Target, a DUF302 domain-containing protein from Actinomycetes: MASPVADVAYEAHRLIVDTGAPFEEFRERYERAVPTLDTPLFEQFMEEDADWSTVQRATDQNAPHGFIIYWSFDNTALLRLAGDRWRSVQYLMGNHTIAQRMFHHDPAVMLYAPLRTEIYQDAEGVTRFAIDRPSAQFGGFGDPAITAVGIELDHKVAALLEFLGAPVPEQLTDGHSAPGAPGGARPNSS

Starting binder, a 64-residue minibinder: GYRIVLKSEKFSYENSDGENIKVDAYQAHIYDDSDKQLLRLDKYILEDEDGNKSEHYFKHDFAR

Predicted structure:
């Protein structure tokens, strides 16, 4: 008799980036680079049974950097009522046409897609961008095809951060890529 | 003791930029004497169209 509950542990990596910019300036750049979902258009696609290629083209236009904001919430004003003075906005950022390539293998991936992101100002006044490393989350499913898309998402987040003028965590780029050119002649170390 | 099951898979896919990516995936599945999974260690080697390779490692702990 199968257990009614499965407990799946995975290793998460929370990446926190010092944006190098004031809070409102970085927030505006981020929200401009990652437009909100064109909800009426996508609702129309479902109503009219649009083909997938139509969905893909519309998604590419909505997501110039590969991502769309599906939801956001500004925590600052509400939590000020409790006496907190932190600045924080949280988002769900993703792309259904990329997620589909994981969903095809396992619908459980939608627990982590769209990706969670946050822009917040810490106690020192530093504007931070935070995201869980996509490949770590999706690697937890144990399916190499899902993990490969997770690694692709790492690279897209890296490209987005570079576009925004923020530091790019090494964890989102080459992993263990070959080192650059050796100094002068190739040394024969022994 | 432990029981270790090694799995490997090679495949390729087209990413969202239209690039063909080759994947070599290696997994070590580690179980206890009761066939309870304890650990999974993953290594992925990705190669782009220019032959550039990257390595990605994951650890999944099930012993809770």
């Amino acid at each position: 008799m199968a257990s009614p509950v499965a407990d799946v542990a995975y290793e998460a990596h929370r990446l926190i980036v010092d944006t190098g910019a004031p809070f409102e300036e970085f927030r505006e750049r981020y929200e401009r680079a990652v437009p909100t979902l064109d909800t009426p258009l996508f609702e129309q696609f479902m109503e009219e049974d649009a083909d997938w290629s139509t969905v893909q083209r519309a998604t590419d236009q909505n997501a110039p950097h590969g991502f769309i904001i599906y939801w956001s919430f500004d925590n600052t004003a509400l939590l000020r009522l409790a006496g907190d003075r932190w600045r924080s906005v949280q988002y769900l950022m993703g792309n259904h046409t990329i997620a589909q390539r994981m969903f095809h293998h396992d619908p459980a991936v939608m627990l982590y897609a769209p990706l969670r992101t946050e822009i917040y100002q810490d106690a020192e006044g530093v504007t931070r961008f935070a995201i869980d490393r996509p490949s770590a989350q999706f690697g937890g499913f144990g399916d190499p095809a899902i993990t490969a898309v997770g690694i692709e998402l790492d690279h897209k987040v890296a490209a987005l951060l570079e576009f925004l003028g923020a530091p790019v965590p090494e964890q989102l780029t080459d992993g263990h890529s070959a080192p650059g050119a050796p100094g002068g002649a190739r040394p024969n170390s022994s | 003791g432990y029981r270790i099951v090694l799995k490997s898979e090679k495949f390729s896919y087209e990413n969202s930029d239209g690039e063909n990516i080759k994947v070599d995936a290696y997994q070590a599945h580690i179980y206890d004497d009761s066939d309870k999974q304890l650990l999974r260690l993953d290594k992925y080697i990705l190669e782009d169209e220019d032959g550039n390779k990257s390595e990605h490692y994951f650890k999944h702990d099930f012993a809770r």

The site centers on the target's helical surface from Ser135 to Lys156, including the loop at Gly142 and Asp143, with Ile98 at one edge. The binder meets it with four strands and a loop. All structures and binding outcomes here are computed, not measured.

## Round 1

True or false: Phe11→Ala/Tyr13→Phe/Arg40→Gln/Glu55→Asp strengthens predicted binding.

Prediction: False; binding weakens, and no reliable pose emerges. In the starting design, our reference, Phe11 covers target Pro144 and Ala145, while Tyr13 and Arg40 hydrogen-bond to the target's backbone. Removing a ring and a hydroxyl while shortening position 40 may sacrifice too much at once.

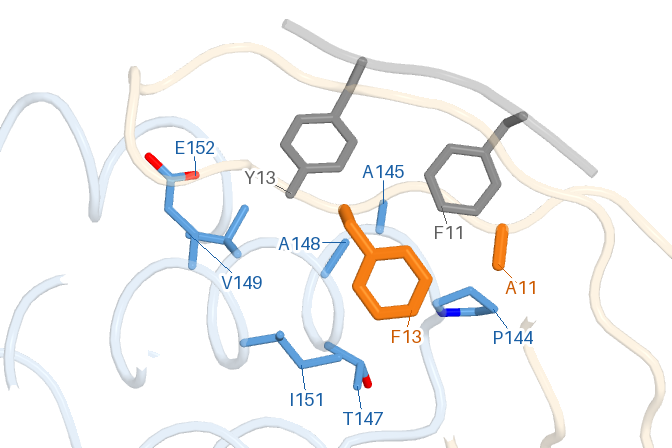
Tyr13→Phe and Phe11→Ala overlaid on the reference pose near target Pro144, Ala145 and Ala148, with old side chains gray, new ones orange and target residues blue. Each close-up shows one of several predicted models, with close polar atoms joined by dashes; some don't hold up in repeat predictions, and the text doesn't count them.

## Round 2

Should Tyr13→Asn/Asp17→Tyr/Arg40→Phe/Asp42→His be avoided?

Prediction: Yes, binding drops, again without a dependable pose. Asparagine lacks the ring that Tyr13 lays on target Ala148, and tyrosine cannot replace Asp17's salt bridge to target Lys156. Either loss could contribute.

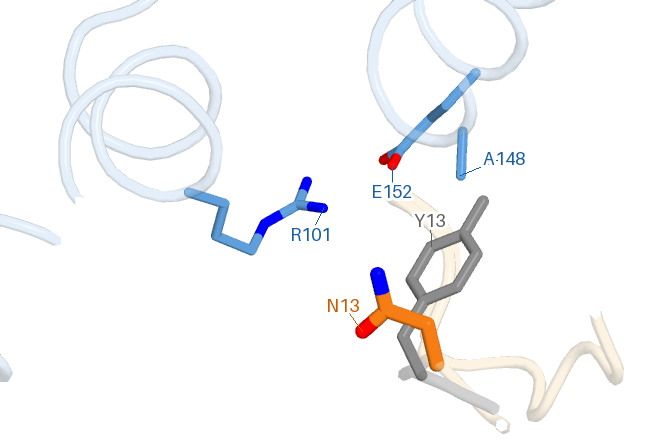
Tyr13→Asn overlaid on the reference pose, near target Arg101, Ala148 and Glu152.

## Round 3

Up, down, or flat: predicted binding after Arg40→Pro/His60→Trp?

Prediction: Down, with the binder's placement uncertain. Both original residues hydrogen-bond to the backbone of target Gly139. Proline may distort the third strand, and tryptophan may be too bulky for the space His60 occupies.

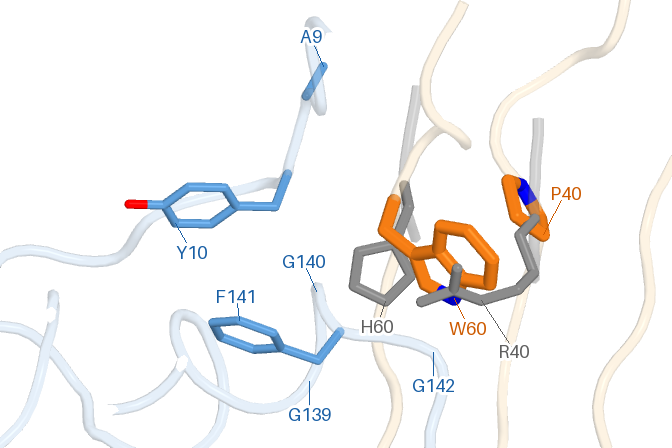
His60→Trp and Arg40→Pro beside target Gly139, Gly140 and Gly142.

## Round 4

True or false: Phe58→Leu improves predicted binding.

Prediction: False; binding is essentially unchanged. Phe58, on the fourth strand, rests against target Ser135, Thr147 and Ile151, whereas leucine only grazes that area. Binder His56 gains contact with target Asp174, perhaps compensating. Phenylalanine stays.

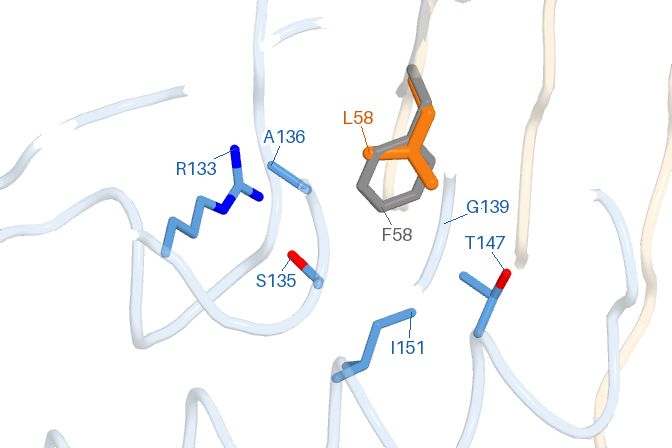
Phe58→Leu among target Ser135, Gly139, Thr147 and Ile151.

## Round 5

Should we steer clear of Ser16→Tyr?

Prediction: No, it boosts binding greatly. In the binder's loop, serine touches target Ile98 and hydrogen-bonds to Glu152 and Lys156. Tyrosine gives up those side-chain bonds but keeps the backbone bond to Glu152. It lies against target Asn95, Ile98 and Lys156 and hydrogen-bonds to Asp60 and Asn95, while binder Tyr13 gains a bond to target Glu152.

A long ring with a polar tip seems to suit this spot, burying surface while reaching partners beyond serine's range. This becomes the reference.

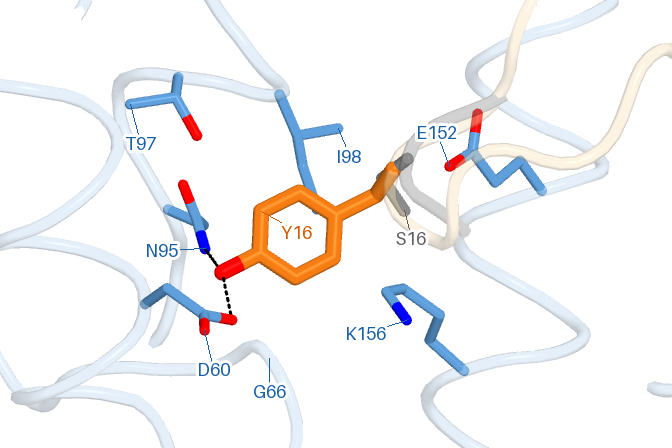
Ser16→Tyr with target Asp60, Asn95, Ile98, Glu152 and Lys156.

## Round 6

Does predicted binding rise, fall or hold after Glu9→Asp/Gln27→Trp/Glu55→Asp/Arg64→Met?

Prediction: It falls sharply, leaving no trustworthy pose. Glu9, Glu55 and Arg64 have little or no target contact, but Gln27 hydrogen-bonds to the backbone of target Gly142. That makes the bulky tryptophan a suspect, though it is not tested alone.

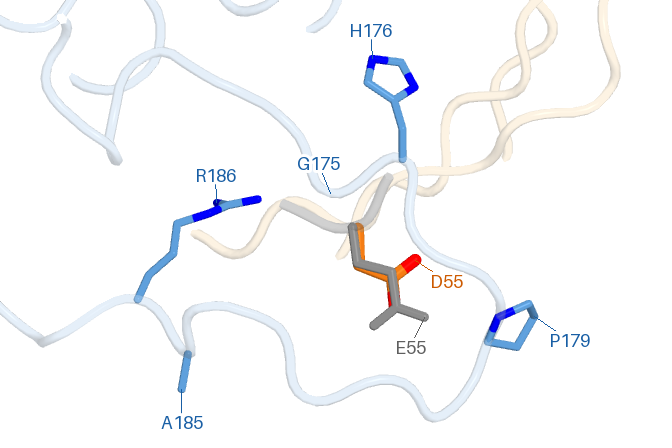
Glu55→Asp near target Gly175 and His176.

## Round 7

True or false: Glu9→Gln tightens predicted binding.

Prediction: False; binding stays about level. Glutamate only brushes target Pro144, while neutral glutamine settles against it. Binder Phe11 and Tyr44 also gain contacts, with target Ala148 and Ile151 respectively, but none of this yields a clear benefit. Glu9 stays.

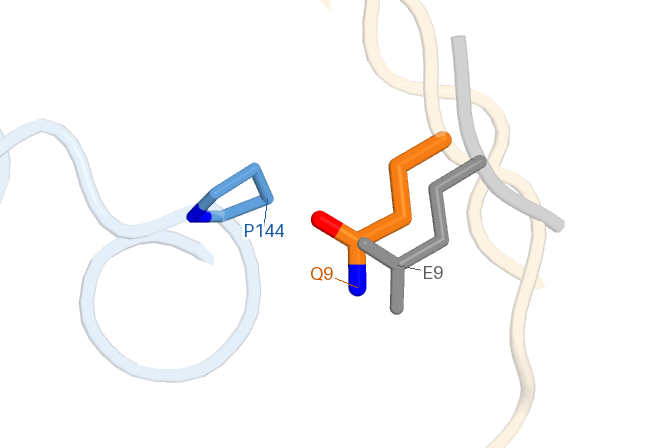
Glu9→Gln beside target Pro144.

## Round 8

Is Arg64→Met one to avoid?

Prediction: Not necessarily; it's neutral. Neither side chain at the binder's last position contacts the target consistently, which probably explains why losing the charge matters so little. The reference is unchanged.

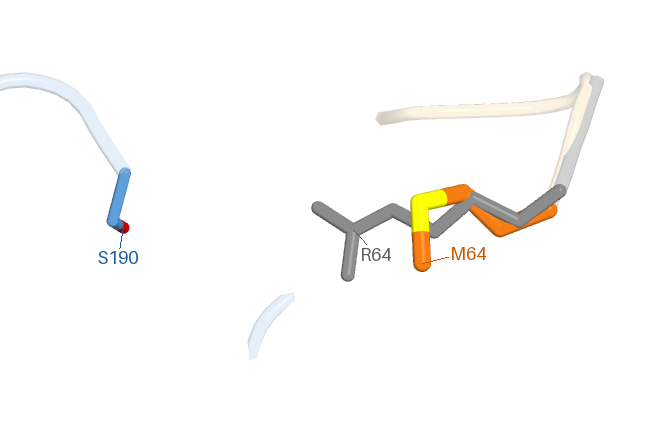
Arg64→Met with target Ser190.

## Round 9

Up, down, or flat: modelled binding after Glu9→Lys/Asp17→Pro/Glu55→Thr/Tyr57→Lys?

Prediction: Far down, with no convincing pose. Proline removes Asp17's salt bridge to target Lys156 and may bend the loop carrying Tyr16. Tyr57's ring, which rests on target Pro187, also goes. The blame cannot be divided.

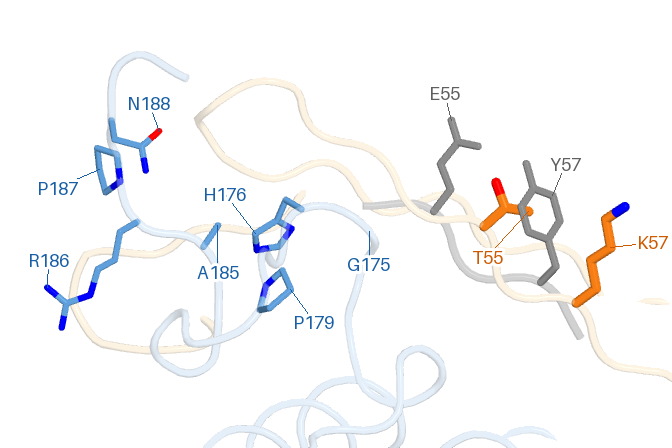
Glu55→Thr and Tyr57→Lys near target Gly175, His176 and Pro187.

## Round 10

True or false: Val23→Ala/Arg40→Met/His56→Tyr/Asp61→Asn strengthens predicted binding.

Prediction: True, binding improves greatly. Tyr56 keeps histidine's contacts with target Ile151 and Gly175, adds Asp174 and His155, and hydrogen-bonds to His155. Met40 trades arginine's bond to target Gly139 for packing against Gly140 and Gly142, whose exposed backbone may suit a flexible nonpolar chain. Asn61 meets target Glu11, where aspartate would bring like charges together. Ala23 gives up a faint contact.

These gains seem to outweigh Tyr13's lost hydrogen bonds, though no single mutation can claim the credit. All four enter the reference.

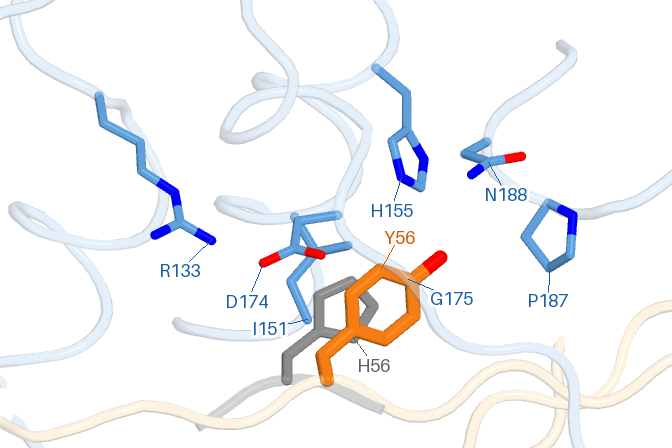
His56→Tyr with target Ile151, His155, Asp174 and Gly175.

## Round 11

Should Phe11→Val/Gln27→Asn/Leu46→Met/Asn52→Leu be avoided?

Prediction: Yes, binding drops steeply and the pose becomes uncertain. Phe11 now spans target Pro144, Ala145 and Ala148, which valine is probably too small to cover. Asparagine may fall short of Gln27's partner, target Gly142, and Leu46's fit on target Ile151 may also suffer.

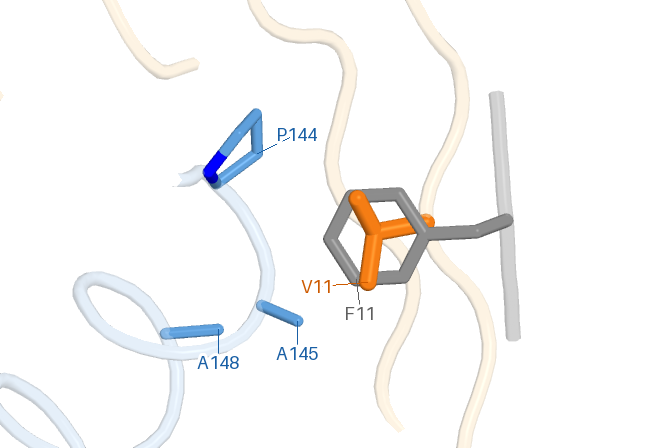
Phe11→Val against target Pro144, Ala145 and Ala148.

## Round 12

Where does predicted binding go after Tyr16→Asp/Asp42→Glu/Lys53→Glu/Asn61→Ser: up, down, or nowhere?

Prediction: Sharply down, and the pose shifts. Asp16 forms a salt bridge with target Lys156 but loses tyrosine's bonds to Asp60 and Asn95. It also brings negative charge close to target Asp60 and Glu152, a likely penalty. Positions 53 and 61 lose their hold on target Ala178 and Glu11, and Glu42 stays marginal.

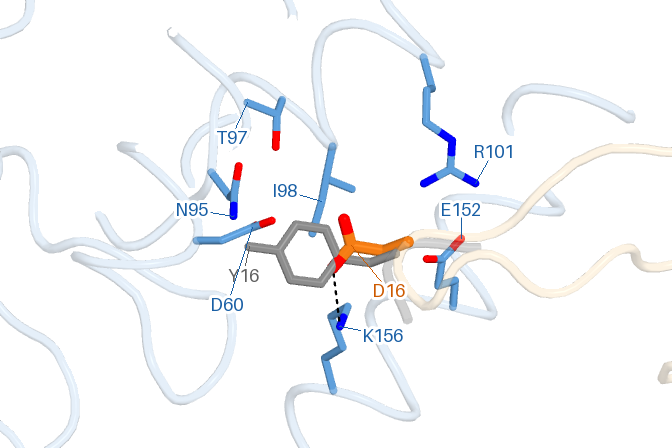
Tyr16→Asp among target Asp60, Asn95, Glu152 and Lys156.

## Round 13

True or false: His29→Phe/Lys59→Ile improves predicted binding.

Prediction: True, binding improves. Phe29 just grazes target Gly142, where histidine had no lasting contact, and Ile59 loses lysine's faint touch on target Glu11. The contacts do not explain the gain, though both new residues favor strands and might steady the binder. Both join the reference.

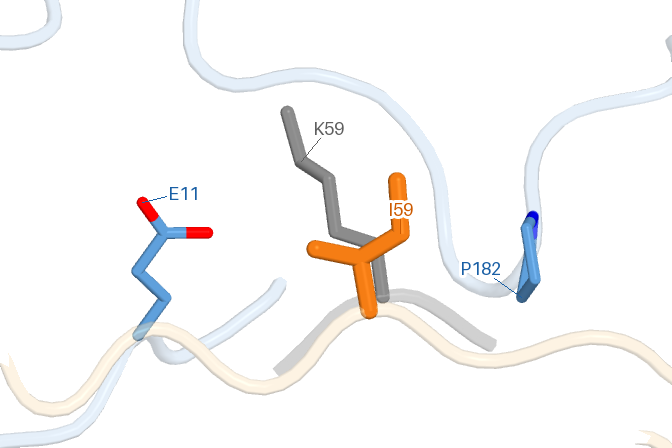
Lys59→Ile near target Glu11 and Pro182.

## Round 14

Should we stay away from Phe11→Met/Gln27→Ala?

Prediction: Yes, binding falls a long way. Met11 still covers target Pro144 and Ala145 but misses Ala148. Ala27 loses both glutamine's bond to target Gly142 and its contact with Pro144. Binder Met40 and His60 also lose target Gly140, and binder Asn61 loses target Glu11, suggesting that this whole edge loosens.

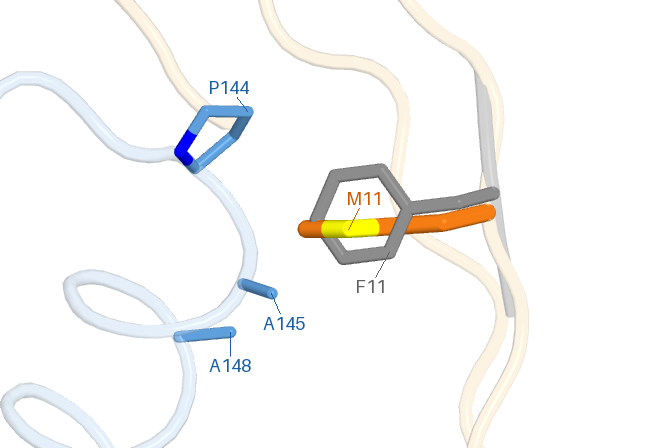
Phe11→Met against target Pro144, Ala145 and Ala148.

## Round 15

Up, down, or flat: computed binding after Glu9→Arg/Ile59→Val?

Prediction: Down. Arg9 gains a salt bridge to target Asp143 and lies against Pro144, which glutamate only brushes. Val59 gains a faint touch on target Glu11. These contacts do not account for the decline, and neither mutation is kept.

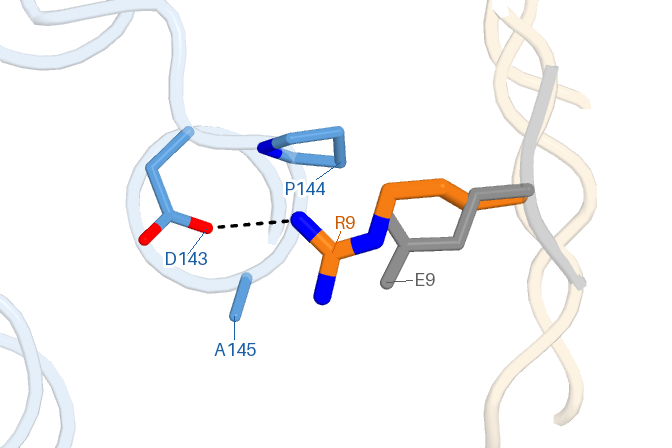
Glu9→Arg beside target Asp143, Pro144 and Ala145.

## What this target wants

The best design comes from round 13, with a confidently modelled interface and predicted binding far better than at the start: GYRIVLKSEKFSYENYDGENIKADAYQAFIYDDSDKQLLMLDKYILEDEDGNKSEYYFIHNFAR

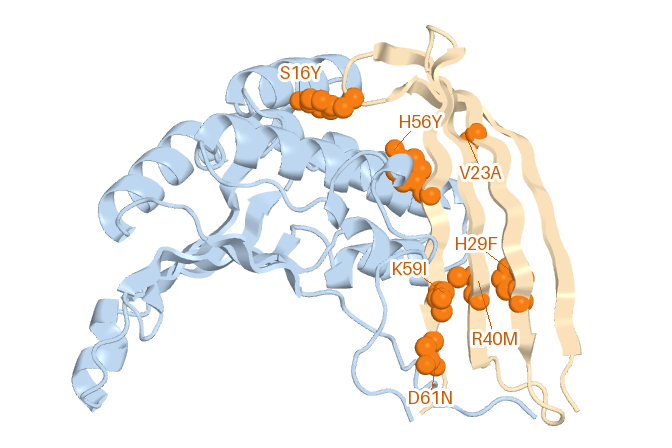
The final complex, with the target pale blue, the binder pale orange and side chains that differ from the start shown as orange spheres.

The predictions most clearly favor tyrosine at binder position 16, reaching target Asp60 and Asn95, next to the Asp17 salt bridge with target Lys156. Along the target helix from Pro144 to His155, they favor aromatic and nonpolar side chains: Phe11, Tyr13, Tyr44, Leu46, Tyr56 and Phe58, although leucine is tolerated at 58. Against the target backbone from Gly139 to Gly142, they favor hydrogen bonds from Gln27 and His60 and packing from Met40. Phe29 and Ile59 help as a pair, for unclear reasons.

With the caveat that these changes were only tried in combination, the predictions argue against shrinking Phe11, replacing Gln27, putting an acid at 16 or proline at 17 or 40, and enlarging His60. Extra contacts at the rim, even a salt bridge from position 9, do not guarantee better predicted binding.